User: Which surface of the bacterial small ribosomal subunit protein uS8 does this nanobody cover?

Target: MTDPIADMLTRIRNANVVYRETVDVPASRMKRAIAQILKEEGFIRDYELVEDGKQGIIRLHLKYGPNRERVISGLKRISRPGLRVYAGYEELPRVLGGLGIAVLSTSKGIMTEKRARQEHIGGEVLCYVW

Starting nanobody: QVQLQESGGGLVQAGGSLRLSCAASGSTSSISMMGWYRQAPGKEREFVAGILLKWRTAYADSVKGRFTISRDNDTVYLQMNSLKPEDTAVYYCAAILYGNALSEGLDYYWGQGTQVTVSS

The two are predicted to dock like this:
């Protein structure tokens, strides 16, 4: 596994396209932080940790509207092992003017660009979600 | 293919109101986001307001409290109240389809624009 975050995003995207109720990803501290942000921002209904005798599994509960609208419209991996992407405080991205989110890895943890802006810090731009 | 047609622009005095409309046609079932951008002479195109489906909205700081975005099926509206001369610009309707990769200028469908001019 050369990019575990890209793997997580791809699993979510594939499940979302075919309207699955849940998607499982191998657990990690970083992926759990990303799942928490997705829940807080309303892109998923919930997530849970499921024991599997190893590192565990994050089970994400995907969210759809009453007319089968996909709440997650898209996901994009930004920083990747072959080409890391950083943004300073002054250059924090806005995704679709704020309709979407950017998820950053910062010295104070994994957070959205909105929170990073409030904290006056930058970091590595992990992904966009919208 | 999606086509976007704006309407409702015009000339208005400062403090006045306008309502822009944007009708989408073509393969509209795939539209996840609709919104408005604007471009004043000599400036870059900037985000004004957007709506994701019917439940997530965003506004530029300069228009919060004055502008309201809404969506009815494949038509998006921008109610612009308390207009200021600095709101003068060409307003462009924008749409994004499900599954498109986000990148500048490549994943958007754009209308032709409608001129809004606010006189002092």
């Amino acid at each position: 596994m050369t990019d575990p975050i890209a793997d997580m995003l791809t699993r979510i995207r594939n499940a979302n396209v075919v309207y699955r109720e849940t998607v499982d990803v191998p657990a990690s501290r970083m992926k759990r932080a990303i799942a928490q942000i997705l829940k807080e921002e309303g892109f998923i209904r919930d997530y849970e940790l499921v024991e599997d005798g190893k590192q565990g599994i994050i089970r994400l509960h995907l969210k759809y509207g009453p007319n089968r609208e996909r709440v997650i419209s898209g996901l994009k991996r930004i920083s990747r092992p072959g080409l890391r992407v950083y943004a300073g405080y002054e250059e924090l991205p806005r995704v679709l003017g704020g309709l979407g989110i950017a998820v950053l890895s910062t010295s104070k943890g994994i957070m959205t660009e909105k929170r990073a802006r409030q904290e006056h810090i930058g970091g590595e731009v992990l992904c966009y979600v919208w | 293919q999606v086509q976007l047609q704006e309407s409702g622009g015009g000339l208005v005095q400062a403090g006045g109101s306008l309502r822009l409309s944007c009708a989408a046609s073509g393969s509209t079932s795939s539209i996840s986001m609709m919104g408005w951008y604007r471009q004043a002479p000599g400036k870059e195109r900037e985000f004004v307001a957007g709506i994701l489906l019917k439940w997530r909205t965003a506004y530029a700081d300069s228009v919060k409290g004055r502008f309201t975005i809404s969506r009815d099926n494949d038509t998006v509206y921008l109610q612009m109240n308390s207009l200021k001369p600095e709101d003068t610009a060409v307003y462009y309707c924008a749409a994004i389809l499900y599954g498109n990769a986000l990148s500048e200028g490549l994943d958007y469908y754009w209308g032709q624009g409608t001129q809004v001019t606010v006189s002092s």

Expert: It covers the target's stretch from Glu69 to Lys76, a hydrophobic loop from Val95 to Leu99, and nearby Glu41, Phe43 and Trp130. All structures and binding outcomes here are computed predictions, not measurements. Nanobody numbering is sequential along the chain.

User: What does Gly99Ala + Ala101Ser + Leu102Ile do in CDR3?

Expert: It comes out ahead in the prediction and becomes the reference, the design that further swaps build on. Leu102 lay against target Val95, Leu96, Tyr128 and Trp130; Ile102 instead meets Ala6, Leu9 and Leu75 and pairs backbones with Arg77. Binder Ala99 keeps the backbone bond to target Ser73, and Asn100 gains one to target Arg13. The repositioned loop may explain the gain, though no swap is isolated.

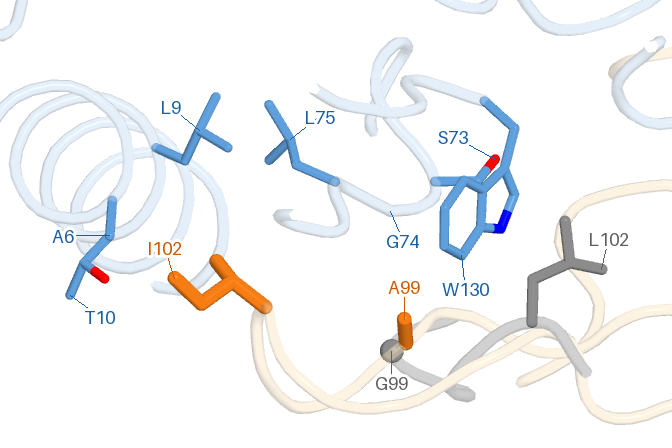
Leu102Ile and Gly99Ala near target Leu9, Ser73 and Leu75, with old side chains overlaid in gray, new ones orange and the target blue. In every panel, a dashed line is a polar contact in that particular model; the text goes by what most predictions agree on, which may be fewer bonds.

User: And Gly50Gln + Ala58Leu in CDR2?

Expert: Predicted binding is far weaker. Both small residues sat by target Leu99, with Ala58 also against Gly98. Crowding is plausible, but the variant cannot be placed reliably enough to tell.

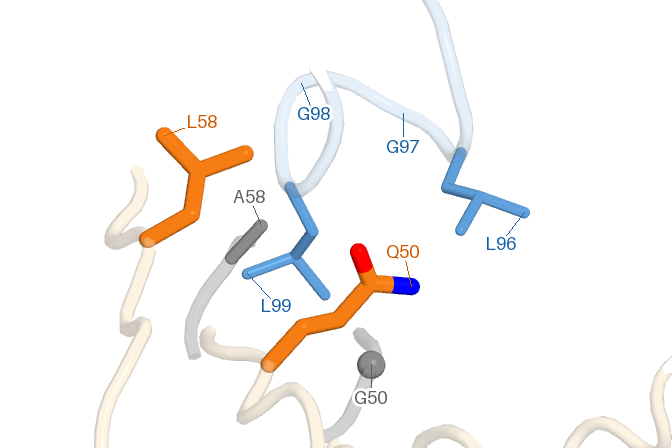
Gly50Gln and Ala58Leu beside target Gly98 and Leu99.

User: What about Ile102Val + Leu106Glu?

Expert: That scores far below the reference. Valine loses isoleucine's hold on target Ala6, Leu9 and Arg77, while glutamate gives up leucine's packing against target Leu96 and Trp130. Either loss could be responsible.

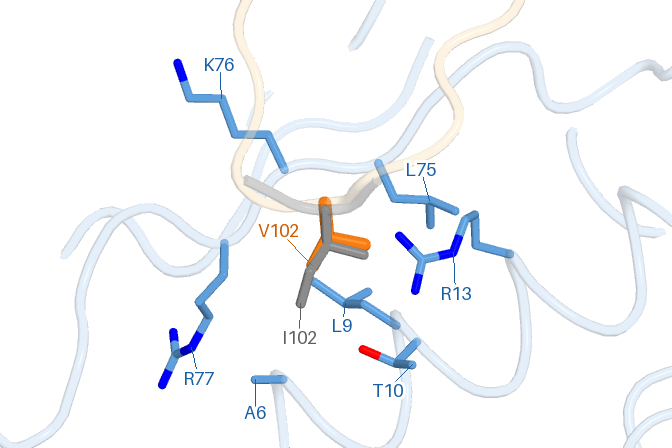
Ile102Val near target Ala6, Leu9 and Leu75.

User: How does Thr57Ile + Leu106Pro fare?

Expert: It is expected to enhance affinity, and both swaps are kept. Position 57 still only grazes target Leu99, and proline covers target Leu96 and Trp130 as leucine did. The contacts don't explain the gain; proline may stiffen CDR3.

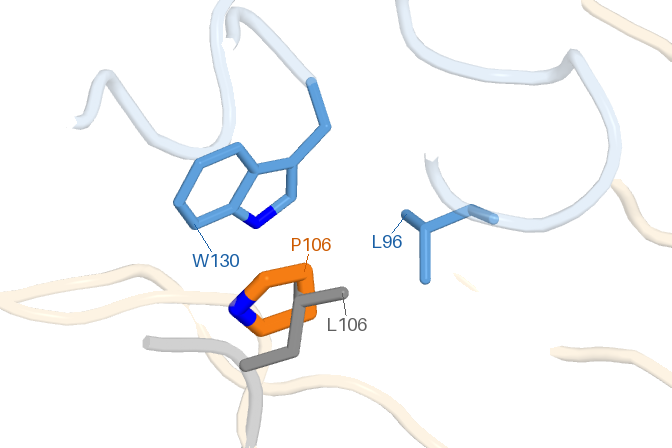
Leu106Pro beside target Leu96 and Trp130.

User: And Trp55Tyr + Tyr98Ser + Ser103Asp + Pro106Lys?

Expert: This round falls far behind in the prediction. Serine loses most of Tyr98's contact with target Arg70 and Ser73, and lysine leaves target Leu96 and Trp130. Tyr55 reaches target Val71 and Asp103 forms a salt bridge with target Lys76, apparently too little compensation.

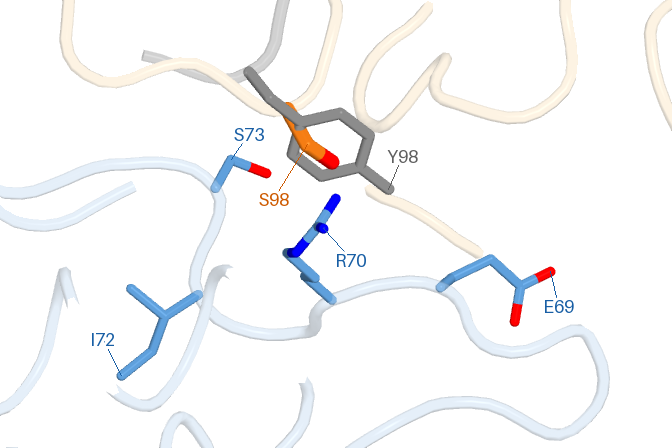
Tyr98Ser near target Arg70 and Ser73.

User: What happens with Leu97Glu + Pro106Arg?

Expert: The pair is predicted to be strongly deleterious. Arg106 still lies against target Leu96 and Trp130, but Glu97 loses leucine's faint contact with target Ser73. Binder Ser32 and Tyr108 also release Ser73 and Leu96, respectively. Charge may be unwelcome near this hydrophobic patch.

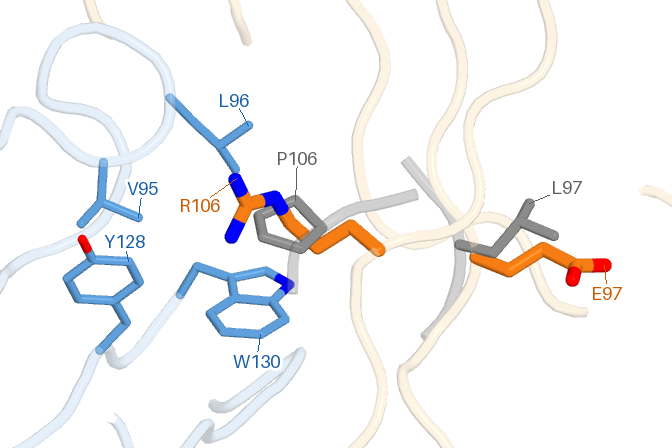
Leu97Glu and Pro106Arg with target Leu96 and Trp130.

User: And Leu52Gln + Ala99His?

Expert: Predicted binding is about unchanged, so the reference stays. Where leucine made only light contact, Gln52 hydrogen-bonds to target Arg70, Val71 and Ser73, and His99 adds packing against target Trp130. Binder Arg56 loses its salt bridge to target Glu41, perhaps cancelling those gains.

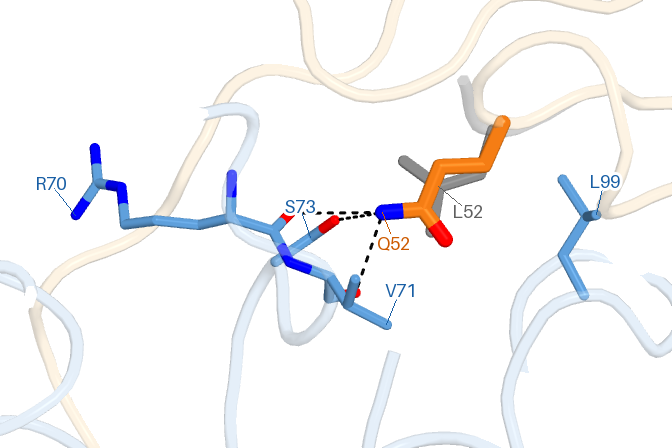
Leu52Gln near target Arg70, Val71 and Ser73.

User: What of Ala58His + Ser101Gln + Ile102Ser + Pro106Tyr?

Expert: It scores level with the reference and is set aside. Ser102 loses isoleucine's contacts, while His58 keeps alanine's. Gln101 reaches target Val17, and Tyr106 adds target Val95 and a hydrogen bond to Leu96's backbone, possibly offsetting the loss.

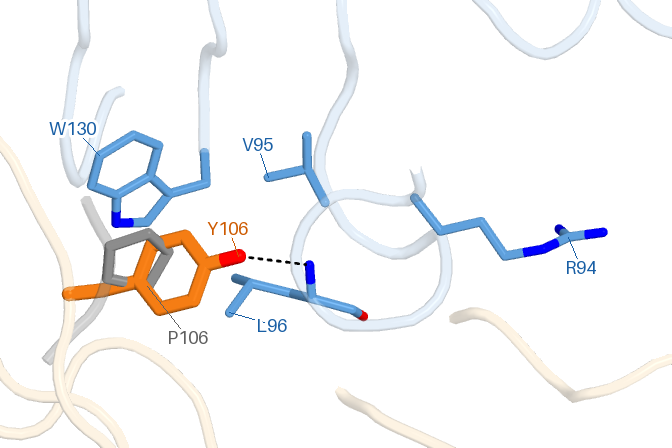
Pro106Tyr beside target Val95, Leu96 and Trp130.

User: And Gly50Val + Gly105Ala?

Expert: These are predicted to be neutral together and are not kept. Valine rests more fully on target Leu99, while position 105 still skims target Lys76 and Trp130. Binder Arg56 trades its bonds to target Glu41 for one to Val71.

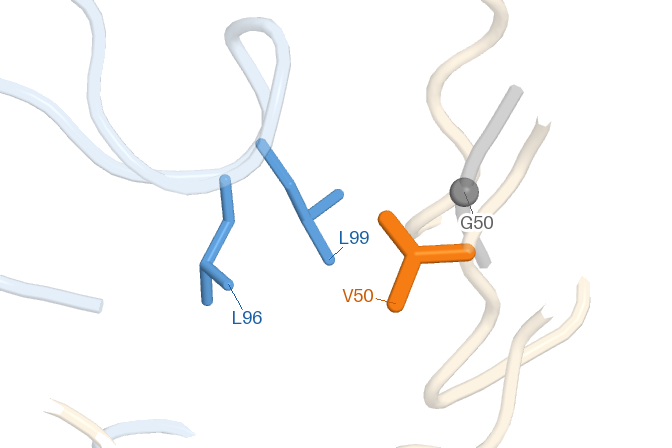
Gly50Val near target Leu96 and Leu99.

User: What does Leu53Gly do alone?

Expert: Predicted binding is stronger, making this the reference. Leucine's packing against target Glu69 and Val71 largely disappears, but the backbone of binder Lys54 now bonds to Glu69. Binder Leu52 reaches target Trp130, and Phe47 reaches target Leu99. Glycine probably lets CDR2 settle more favorably.

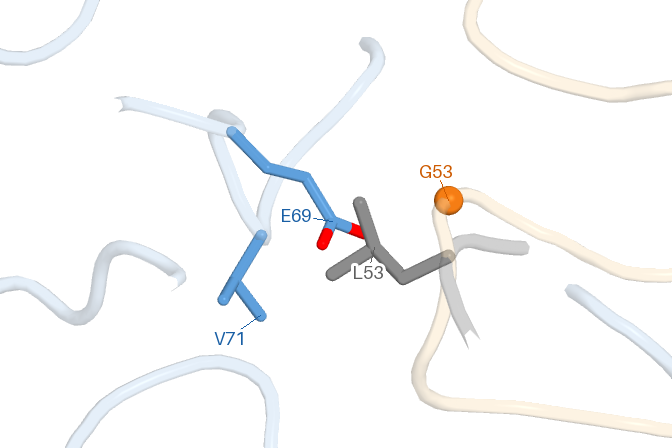
Leu53Gly beside target Glu69 and Val71.

User: And Met33Phe in CDR1?

Expert: The prediction hardly moves, so methionine stays. Phenylalanine touches target Leu96 as well as Leu99, but binder Phe47 and Trp55 lose contacts, suggesting an even trade.

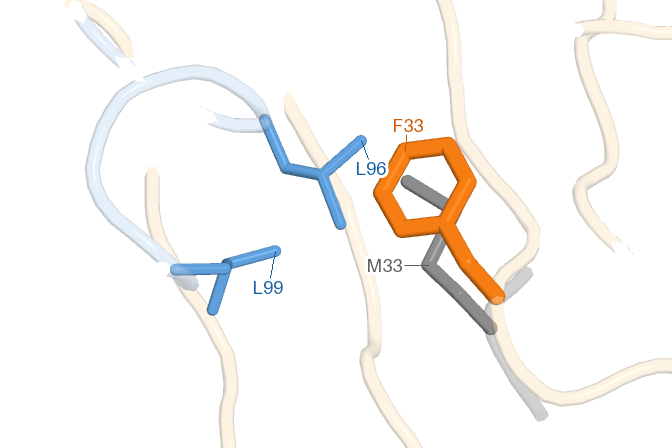
Met33Phe beside target Leu96 and Leu99.

User: How about Ala58Gly + Tyr98Trp + Ser103Leu?

Expert: Expected affinity is similar, and the reference holds. Tryptophan retains tyrosine's contacts with target Arg70 and Ser73 and adds Val17. Glycine eases off target Leu99, and position 103 still only brushes target Lys76.

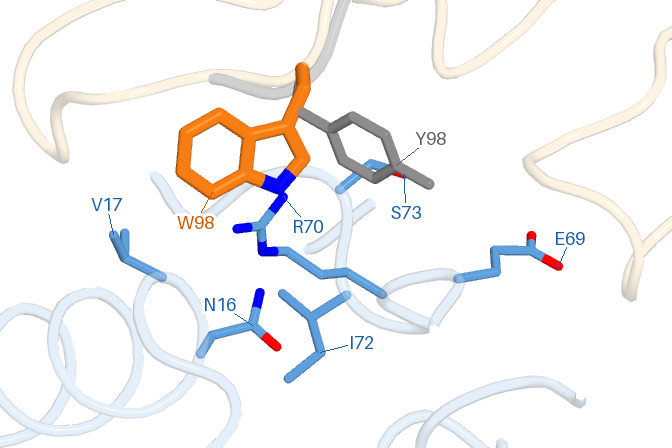
Tyr98Trp near target Val17, Arg70 and Ser73.

User: And Leu52Tyr + Lys54Gln + Arg56Tyr + Gly105Pro?

Expert: This is expected to reduce affinity sharply. Arg56 bonded to target Glu41 and Leu99 and leaned on Phe43; tyrosine finds no lasting contact. Gln54 also loses the backbone bond to target Glu69. Those losses seem to outweigh Tyr52's new hydrogen bonds along target Arg70 to Ser73 and Pro105's packing against target Lys76.

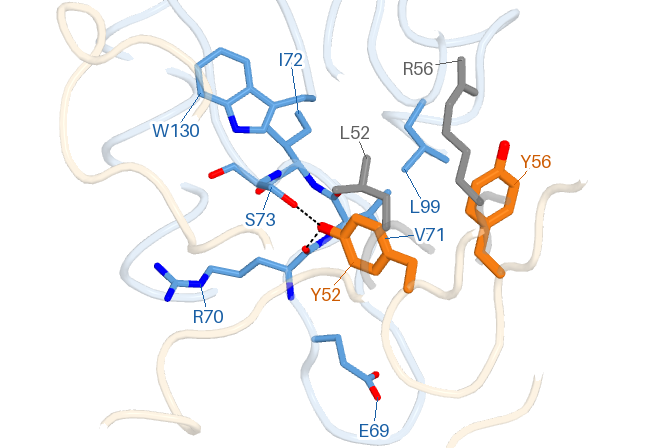
Leu52Tyr and Arg56Tyr with target Val71, Ser73 and Leu99.

User: What about Lys54Leu + Tyr98Leu + Ser101Asn + Tyr108Leu?

Expert: It roughly ties in the prediction and is not adopted. Positions 54, 98 and 101 keep their contacts, although Leu108 covers target Leu96 less than tyrosine did. Position 98 apparently can manage without an aromatic ring.

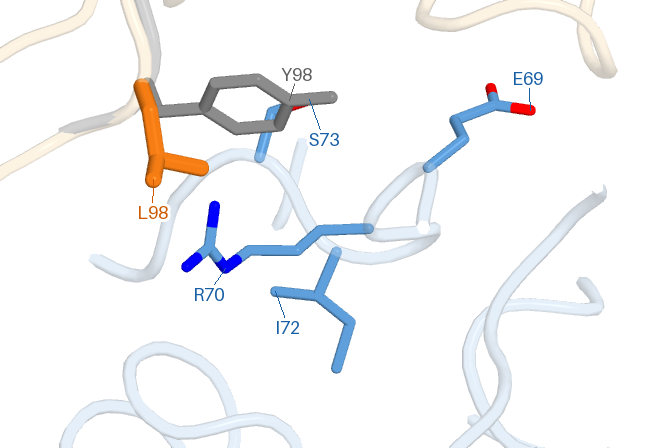
Tyr98Leu near target Arg70 and Ser73.

User: And Met33Phe + Lys54Ser + Ala58Gly + Asn100Arg?

Expert: This round scores above the reference and replaces it. Ser54 keeps the backbone bond to target Glu69 and exchanges lysine's packing for a side-chain hydrogen bond. Phe33 spans target Leu96 and Leu99, Gly58 loosens from Leu99, and Arg100 preserves the backbone bond to target Arg13. Met33Phe was neutral alone, so the gain likely involves the other swaps.

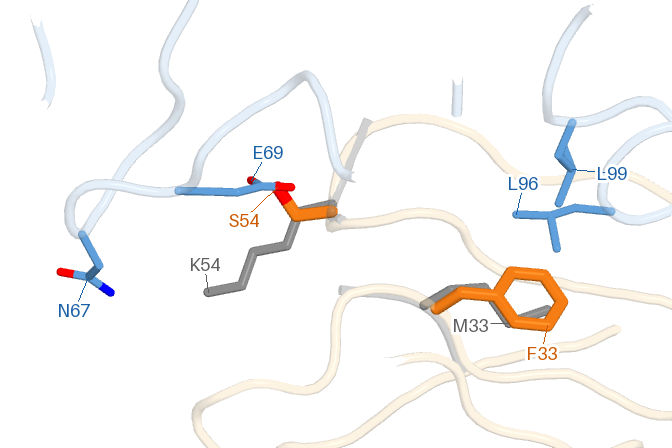
Lys54Ser and Met33Phe with target Glu69, Leu96 and Leu99.

User: How does Trp55Arg + Gly58Tyr + Arg100Tyr fare?

Expert: It comes out behind in the prediction and is dropped. Arg55 loses tryptophan's contacts with target Gly42, Phe43 and Val71, and binder Arg56 loses its salt bridge. Tyr58 against target Gly97 to Leu99 and Tyr100 against target Val17 apparently cannot compensate.

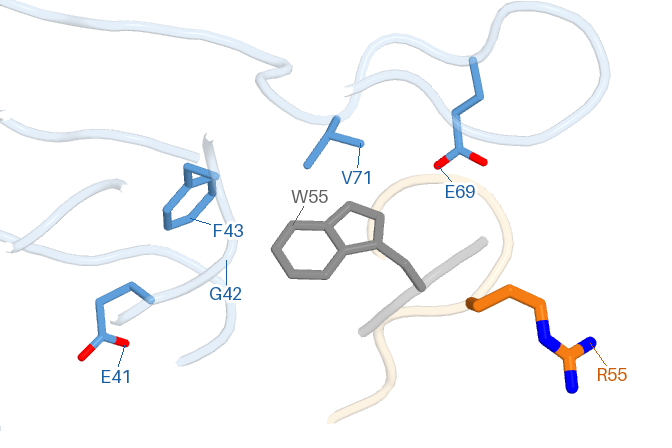
Trp55Arg near target Gly42, Phe43 and Val71.

User: Which design is best overall?

Expert: The one carrying Met33Phe + Leu53Gly + Lys54Ser + Thr57Ile + Ala58Gly + Gly99Ala + Asn100Arg + Ala101Ser + Leu102Ile + Leu106Pro. Its predicted binding is far stronger than the starting design's, with a confidently modelled interface.

Its sequence: QVQLQESGGGLVQAGGSLRLSCAASGSTSSISFMGWYRQAPGKEREFVAGILGSWRIGYADSVKGRFTISRDNDTVYLQMNSLKPEDTAVYYCAAILYARSISEGPDYYWGQGTQVTVSS

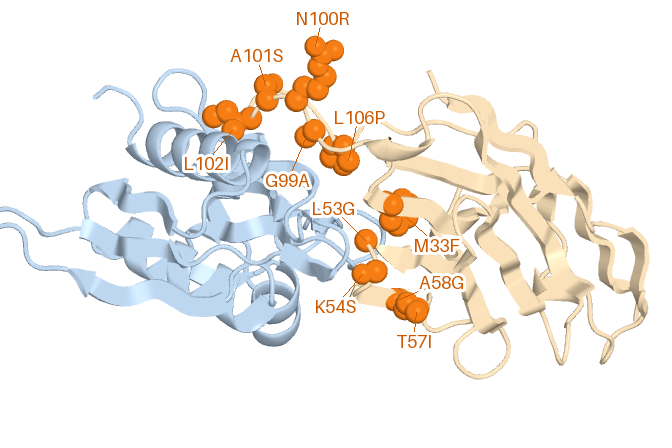
The final complex, with the target pale blue, the binder pale orange and changed side chains as orange spheres.

User: What does this target want from a binder?

Expert: The predictions favor hydrophobic cover over target Leu96, Leu99 and Trp130, supplied by binder Phe33, Phe47, Leu52, Ile96, Pro106 and Tyr108. In CDR2 they favor glycine at 53, a hydrogen-bonding serine at 54 for target Glu69, tryptophan at 55 against target Phe43 and Val71, and arginine at 56 for target Glu41.

In CDR3 they favor backbone bonds to target Arg13, Ser73 and Arg77, a bulky side chain at 98, and isoleucine at 102, although serine there is tolerated in a combination that includes Tyr106.

They disfavor charge at 106, serine at 98, glutamine at 50 paired with leucine at 58, and stripping the contacts of Trp55 or Arg56, though each warning comes from combined swaps. Extra hydrogen bonds do not guarantee a predicted gain when established contacts are lost.